# Side-chain changes in a minibinder against a reverse transcriptase-like protein

## The starting interface

The starting design was an 87-residue helical minibinder, modelled against a reverse transcriptase-like protein from an Actinomycetes bacterium.

Target sequence: MEVDLCRLLRQAPARPDRQPVVVVVRLFTDGGARGNPGPAAYAYVLEREDGEVLASEGRAIGVATNNVAEYSGLVEGLRKAIELGLTHVELVSDSELMVKQMRGEYRVKNEGLKELFLEASRLARTVGTVEYRHVRREQNKLADQLVNDALDAAE

Starting binder sequence: QPPPVTGDEKEAALELILRFLEQHPGLSDAELLARGRARLEALARRHAEASAEGRSAAEREARFEELRENYVGELQEDIEDMEPVPQ

All structures and effects described here were computed, and none was measured.

The binder's first helix formed salt bridges with target E96, K100 and R136, and its second helix reached target K109. The third helix lay against target N36, T65, N66, N67 and L97. The tail that followed paired its backbone with the target loop from E105 to K109. Mutations below always refer to the binder.

## The first and third helices

The first variant was R19S/I79L. Binder R19 had formed a salt bridge with target E96 near the like-charged K100, and I79 had hydrogen-bonded to target K109 through its backbone. Carrying both mutations, the binder was predicted to bind about as well as the starting design, which remained the working design. S19 made no lasting contact, while L79 kept the backbone bond. Repulsion from target K100 may have offset the value of the original salt bridge.

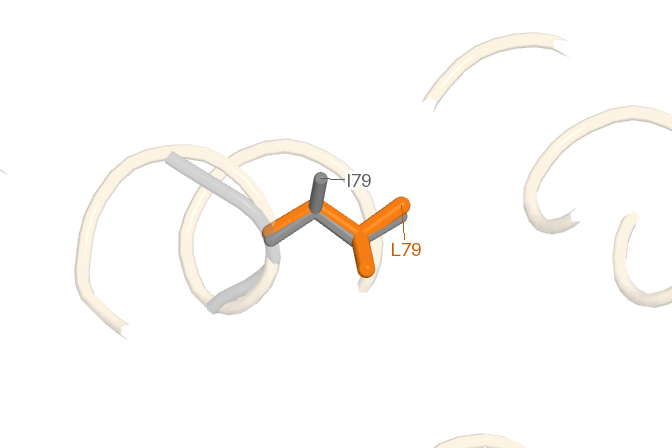
Close-up of I79L, with no target residue near enough to be drawn; close-ups show the old side chain in gray, the new one in orange and target residues in blue. Dashes in these pictures mark polar contacts in a single prediction; only those that persist from model to model count as bonds in the text.

In L18Q/E77Y, binder L18 had only grazed target Y106, whereas E77 had hydrogen-bonded to target N36, T65 and N67. Against the working design, this variant won on predicted affinity by a large margin and replaced it. Q18 rested on target L97, and Y77 packed against target N36, P37 and T65. Binder K10 and E11 also gained polar contacts. This variant alone could not separate the two mutations.

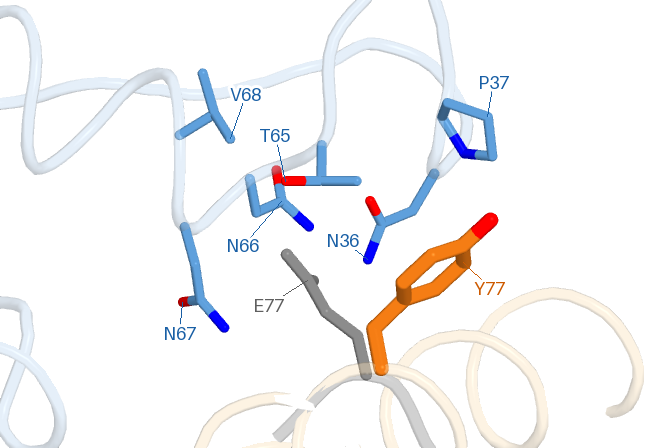
E77Y beside target N36, P37, T65, N66, N67 and V68.

Y77E exchanged the ring lying on target N36, P37 and T65 for the original glutamate, leaving Q18 in place. The result was a far looser binder in the prediction, and Y77 was retained. The glutamate recovered its hydrogen bonds, but the pose shifted and binder K10 lost its bonds to the target. This isolated the benefit of tyrosine, probably because a broad ring covers the proline-containing patch without the cost of stripping water from a charge.

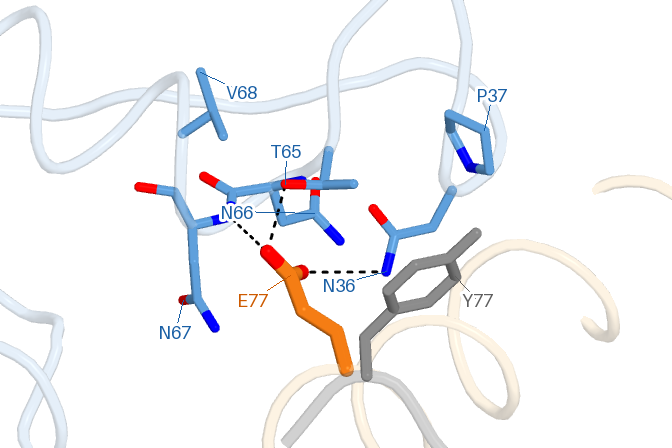
Y77E beside target N36, P37, T65, N66, N67 and V68.

Q18L restored leucine where the glutamine had rested on target L97. Its modelled effect was to improve binding greatly, and it entered the working design. L18 now packed against target E96, L97 and Y106, a partly nonpolar surface likely to suit leucine better than an amide. The earlier paired gain therefore appeared to have come from Y77, despite Q18.

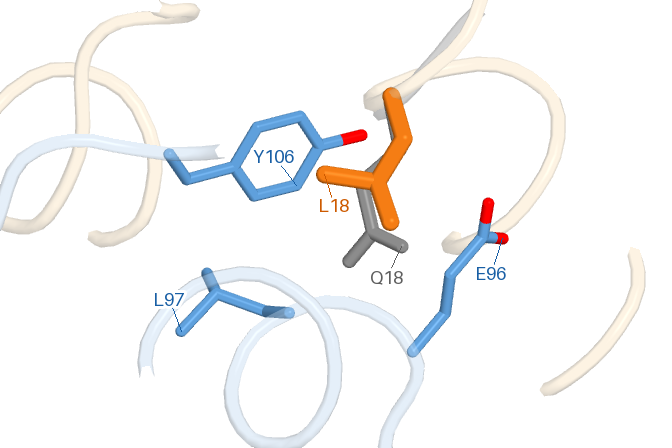
Q18L beside target E96, L97 and Y106.

In G7E/E80Q, binder G7 had scarcely reached target R137, and E80 had shared a backbone hydrogen bond with target N110. With these mutations, the binder was expected to bind much like the working design, so neither was kept. Q80 preserved the backbone bond, and E7 formed a salt bridge with target R137. The bridge from binder E15 to target R136 disappeared, however, perhaps cancelling any gain.

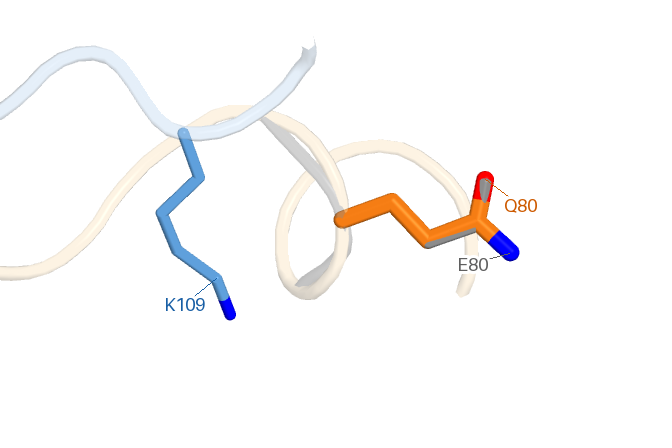
E80Q beside target K109.

## Charged contacts along the helices and tail

R19V/E83W replaced binder R19, paired with target E96, and E83, which had formed a salt bridge and a backbone bond with target R107. Against the working design, the variant lost heavily on predicted affinity and was discarded. V19 had no stable partner. W83 kept the backbone bond and lay against target R107 and K109, but could not pair with their charges. Since R19S had been tolerated in an earlier pair, W83 was the likelier cause, though it was not isolated.

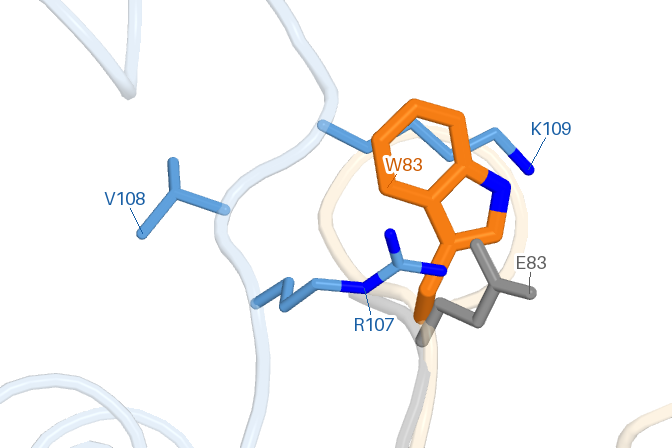
E83W beside target R107, V108 and K109.

I79L/D81S altered the end of the third helix. Binder I79 had bonded to target K109 through its backbone. D81 had hydrogen-bonded to target N67, made backbone-mediated bonds with target Q101 and K109, and rested on target L113. This binder was predicted to be far looser than the working design and was dropped. It yielded no reliable pose, so its contacts could not be read. The earlier tolerance of I79L suggested that losing the well-connected aspartate mattered more.

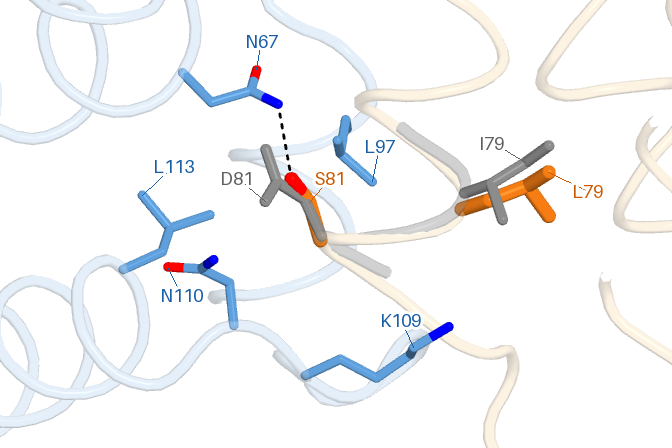
D81S and I79L beside target N67, L97, K109, N110 and L113.

In E11D/D29Y, binder E11 had formed a salt bridge with target R136 and a hydrogen bond to the backbone of target R137, while D29 had paired with target K109. The computed effect was to reduce binding sharply, and the working design stood. Again, the binder could not be placed with confidence. Aspartate may have been too short at position 11, and tyrosine removed a complementary charge at 29, but their contributions were unresolved.

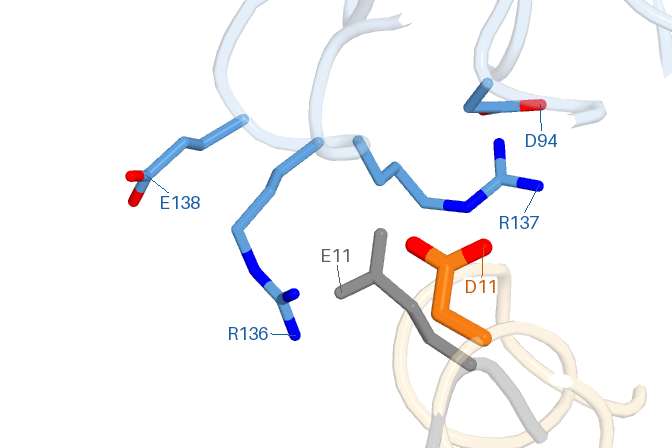
E11D beside target D94, R136, R137 and E138.

E74Y/E83D changed binder E74, which had hydrogen-bonded to target N36 and N66, and E83, the partner of target R107. Carrying this pair, the binder was predicted to bind better, and it became the working design. Y74 packed against target N36, while D83 formed salt bridges with both target R107 and K109. Binder V85 also moved its backbone pairing from target E105 to R107. The shorter acid may have fitted better between the two positive charges, although the ring could also have supplied the gain.

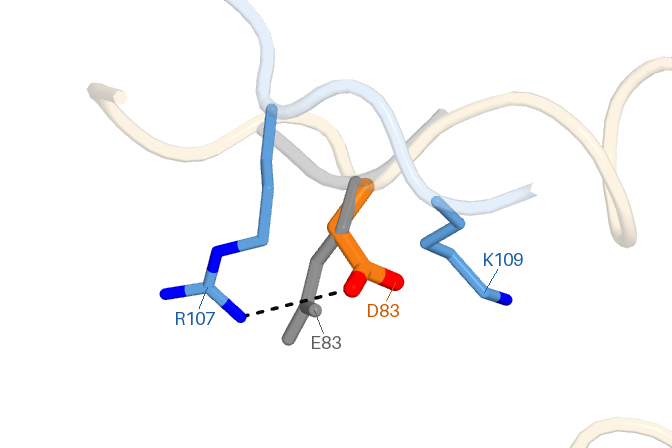
E83D beside target R107 and K109.

## Packing around target L97 and the K109 loop

M82I replaced the binder methionine resting on target L97 and Y106. Against the working design, it lost on modelled affinity and was not kept. I82 touched the same residues, but binder D83 lost its salt bridge with target K109. Branching close to the backbone may have disturbed a tail arrangement that flexible methionine allowed.

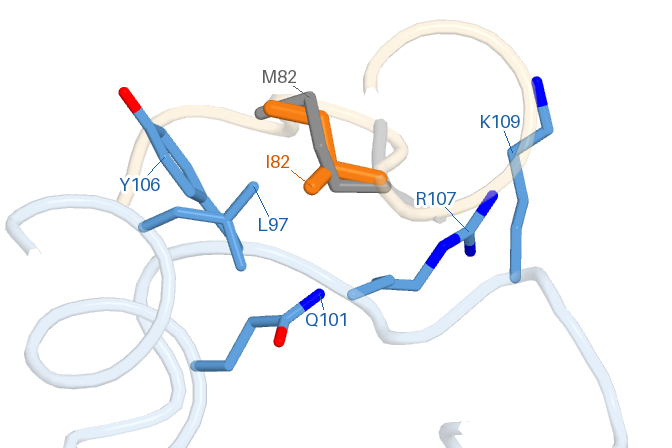
M82I beside target L97, Q101, Y106, R107 and K109.

E80Y changed the binder residue whose backbone had bonded to target N110. The resulting binder was much looser by prediction and was set aside. Y80 lost that bond and only brushed target K109 and N110, while binder D78 lost contact with target N67 and L97. Because glutamine had been tolerated here alongside G7E, the ring's bulk seemed a likelier cause than the missing charge.

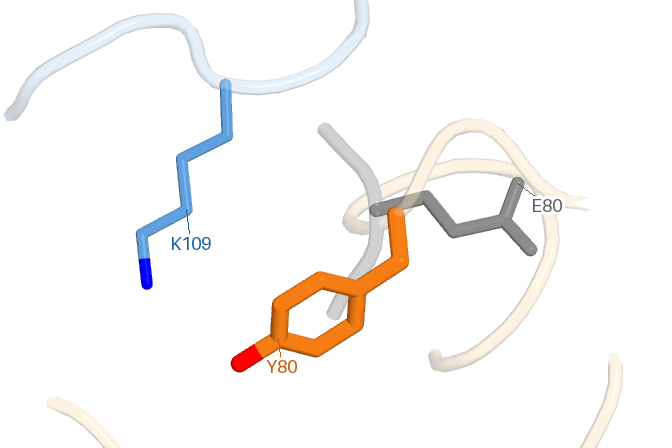
E80Y beside target K109.

In G7N/M82Y, binder G7 had lain at the edge of target R137, and M82 against target L97 and Y106. The pair greatly reduced predicted binding and was not carried forward. N7 gained a hydrogen bond to target D144. Y82 retained the methionine's partners, but binder L18 and D78 both lost contact with target L97. The ring may have crowded this shared site, although a contribution from N7 could not be excluded.

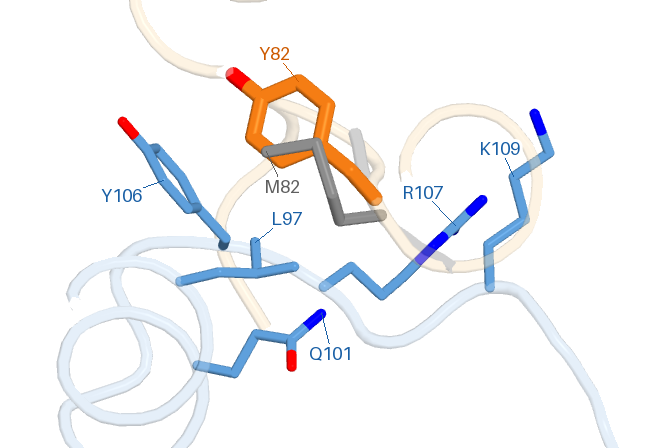
M82Y beside target L97, Q101, Y106, R107 and K109.

## The target's N36 loop and the interface edge

G73T/D78V replaced binder G73, whose backbone had bonded to target N36, and D78, which had hydrogen-bonded to target N67 and touched L97. With both mutations, the binder was expected to bind worse than the working design, and neither was adopted. T73 packed against target N36 and V78 against target L97, but both hydrogen bonds were gone. Nonpolar contact apparently failed to replace them, though either mutation could have been responsible.

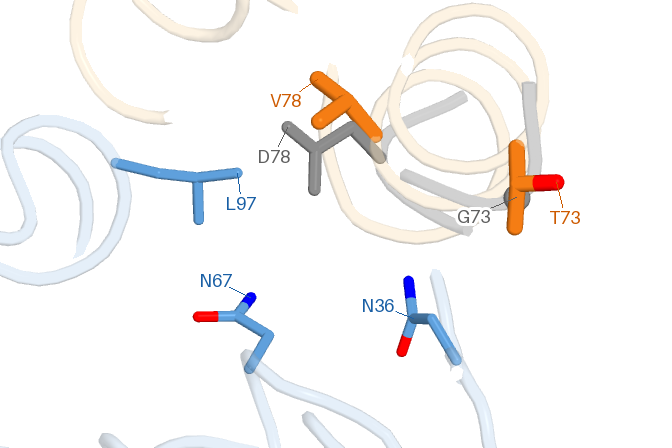
D78V and G73T beside target N36, N67 and L97.

Q1R changed the binder's first residue, which had made only marginal contact with target E155. The variant tied with the working design on predicted affinity and was not kept. R1 lay loosely near target D152 and E155 without forming a salt bridge, probably because the chain end was exposed and mobile.

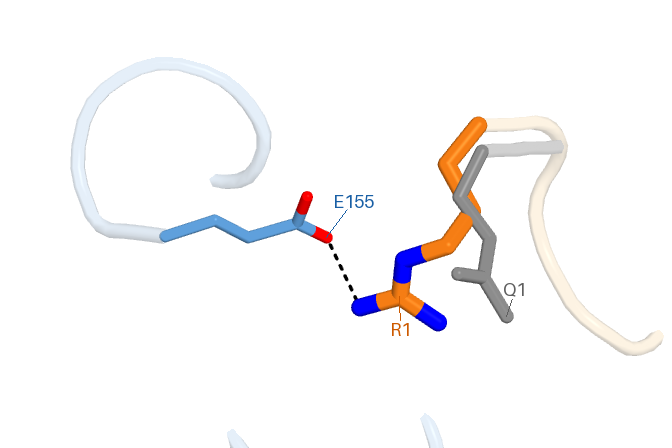
Q1R beside target E155.

Y74F removed the hydroxyl from the binder ring lying on target N36. The result was computed to be about as tight a binder as the working design, so Y74 stayed. F74 packed against the same residue, suggesting that the hydroxyl contributed little.

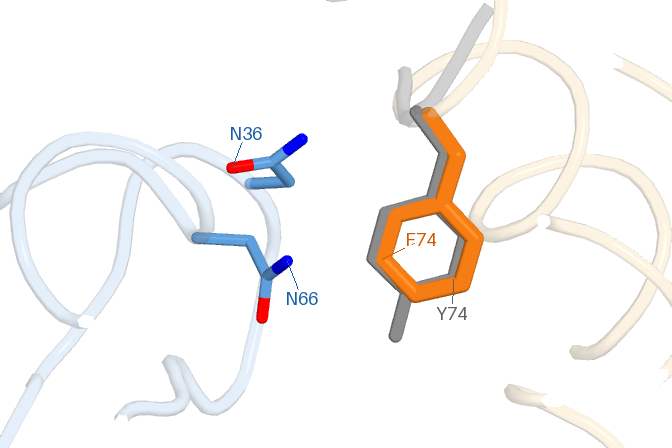
Y74F beside target N36 and N66.

## What the target favors

The best design carried E74Y/E77Y/E83D. It had a confidently modelled interface and was predicted to bind far better than the starting design.

Final binder sequence: QPPPVTGDEKEAALELILRFLEQHPGLSDAELLARGRARLEALARRHAEASAEGRSAAEREARFEELRENYVGYLQYDIEDMDPVPQ

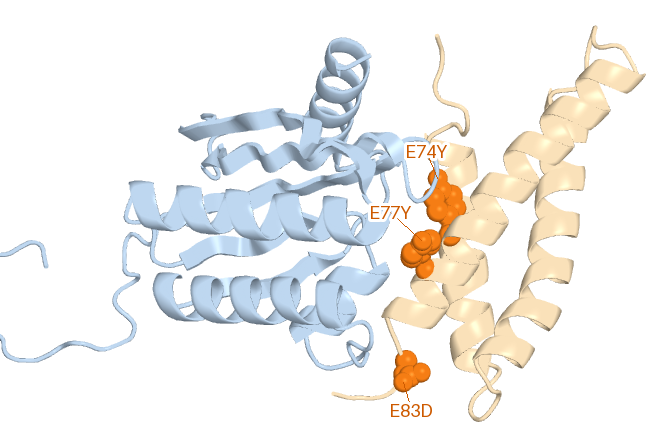
The final complex, with the target in pale blue, the binder in pale orange and side chains that differ from the start as orange spheres.

The predictions most clearly favored tyrosine at binder position 77, over target N36, P37 and T65, and leucine at 18, against target E96, L97 and Y106. They also preferred flexible methionine at 82, beside target L97 and Y106. At 74, tyrosine and phenylalanine served equally well.

Evidence from paired mutations was less direct. It favored an acid at binder position 83, facing target R107 and K109, and aspartates at 78 and 81, bonded to target N67. It also supported retaining binder E11 and D29 opposite the target's positive charges, and G73 beside target N36.

The predictions argued against glutamate at binder position 77, glutamine at 18, a bulky ring at 80, and a branched or possibly aromatic side chain at 82. Adding charges at peripheral positions 1 and 7 brought no predicted benefit in the variants tested.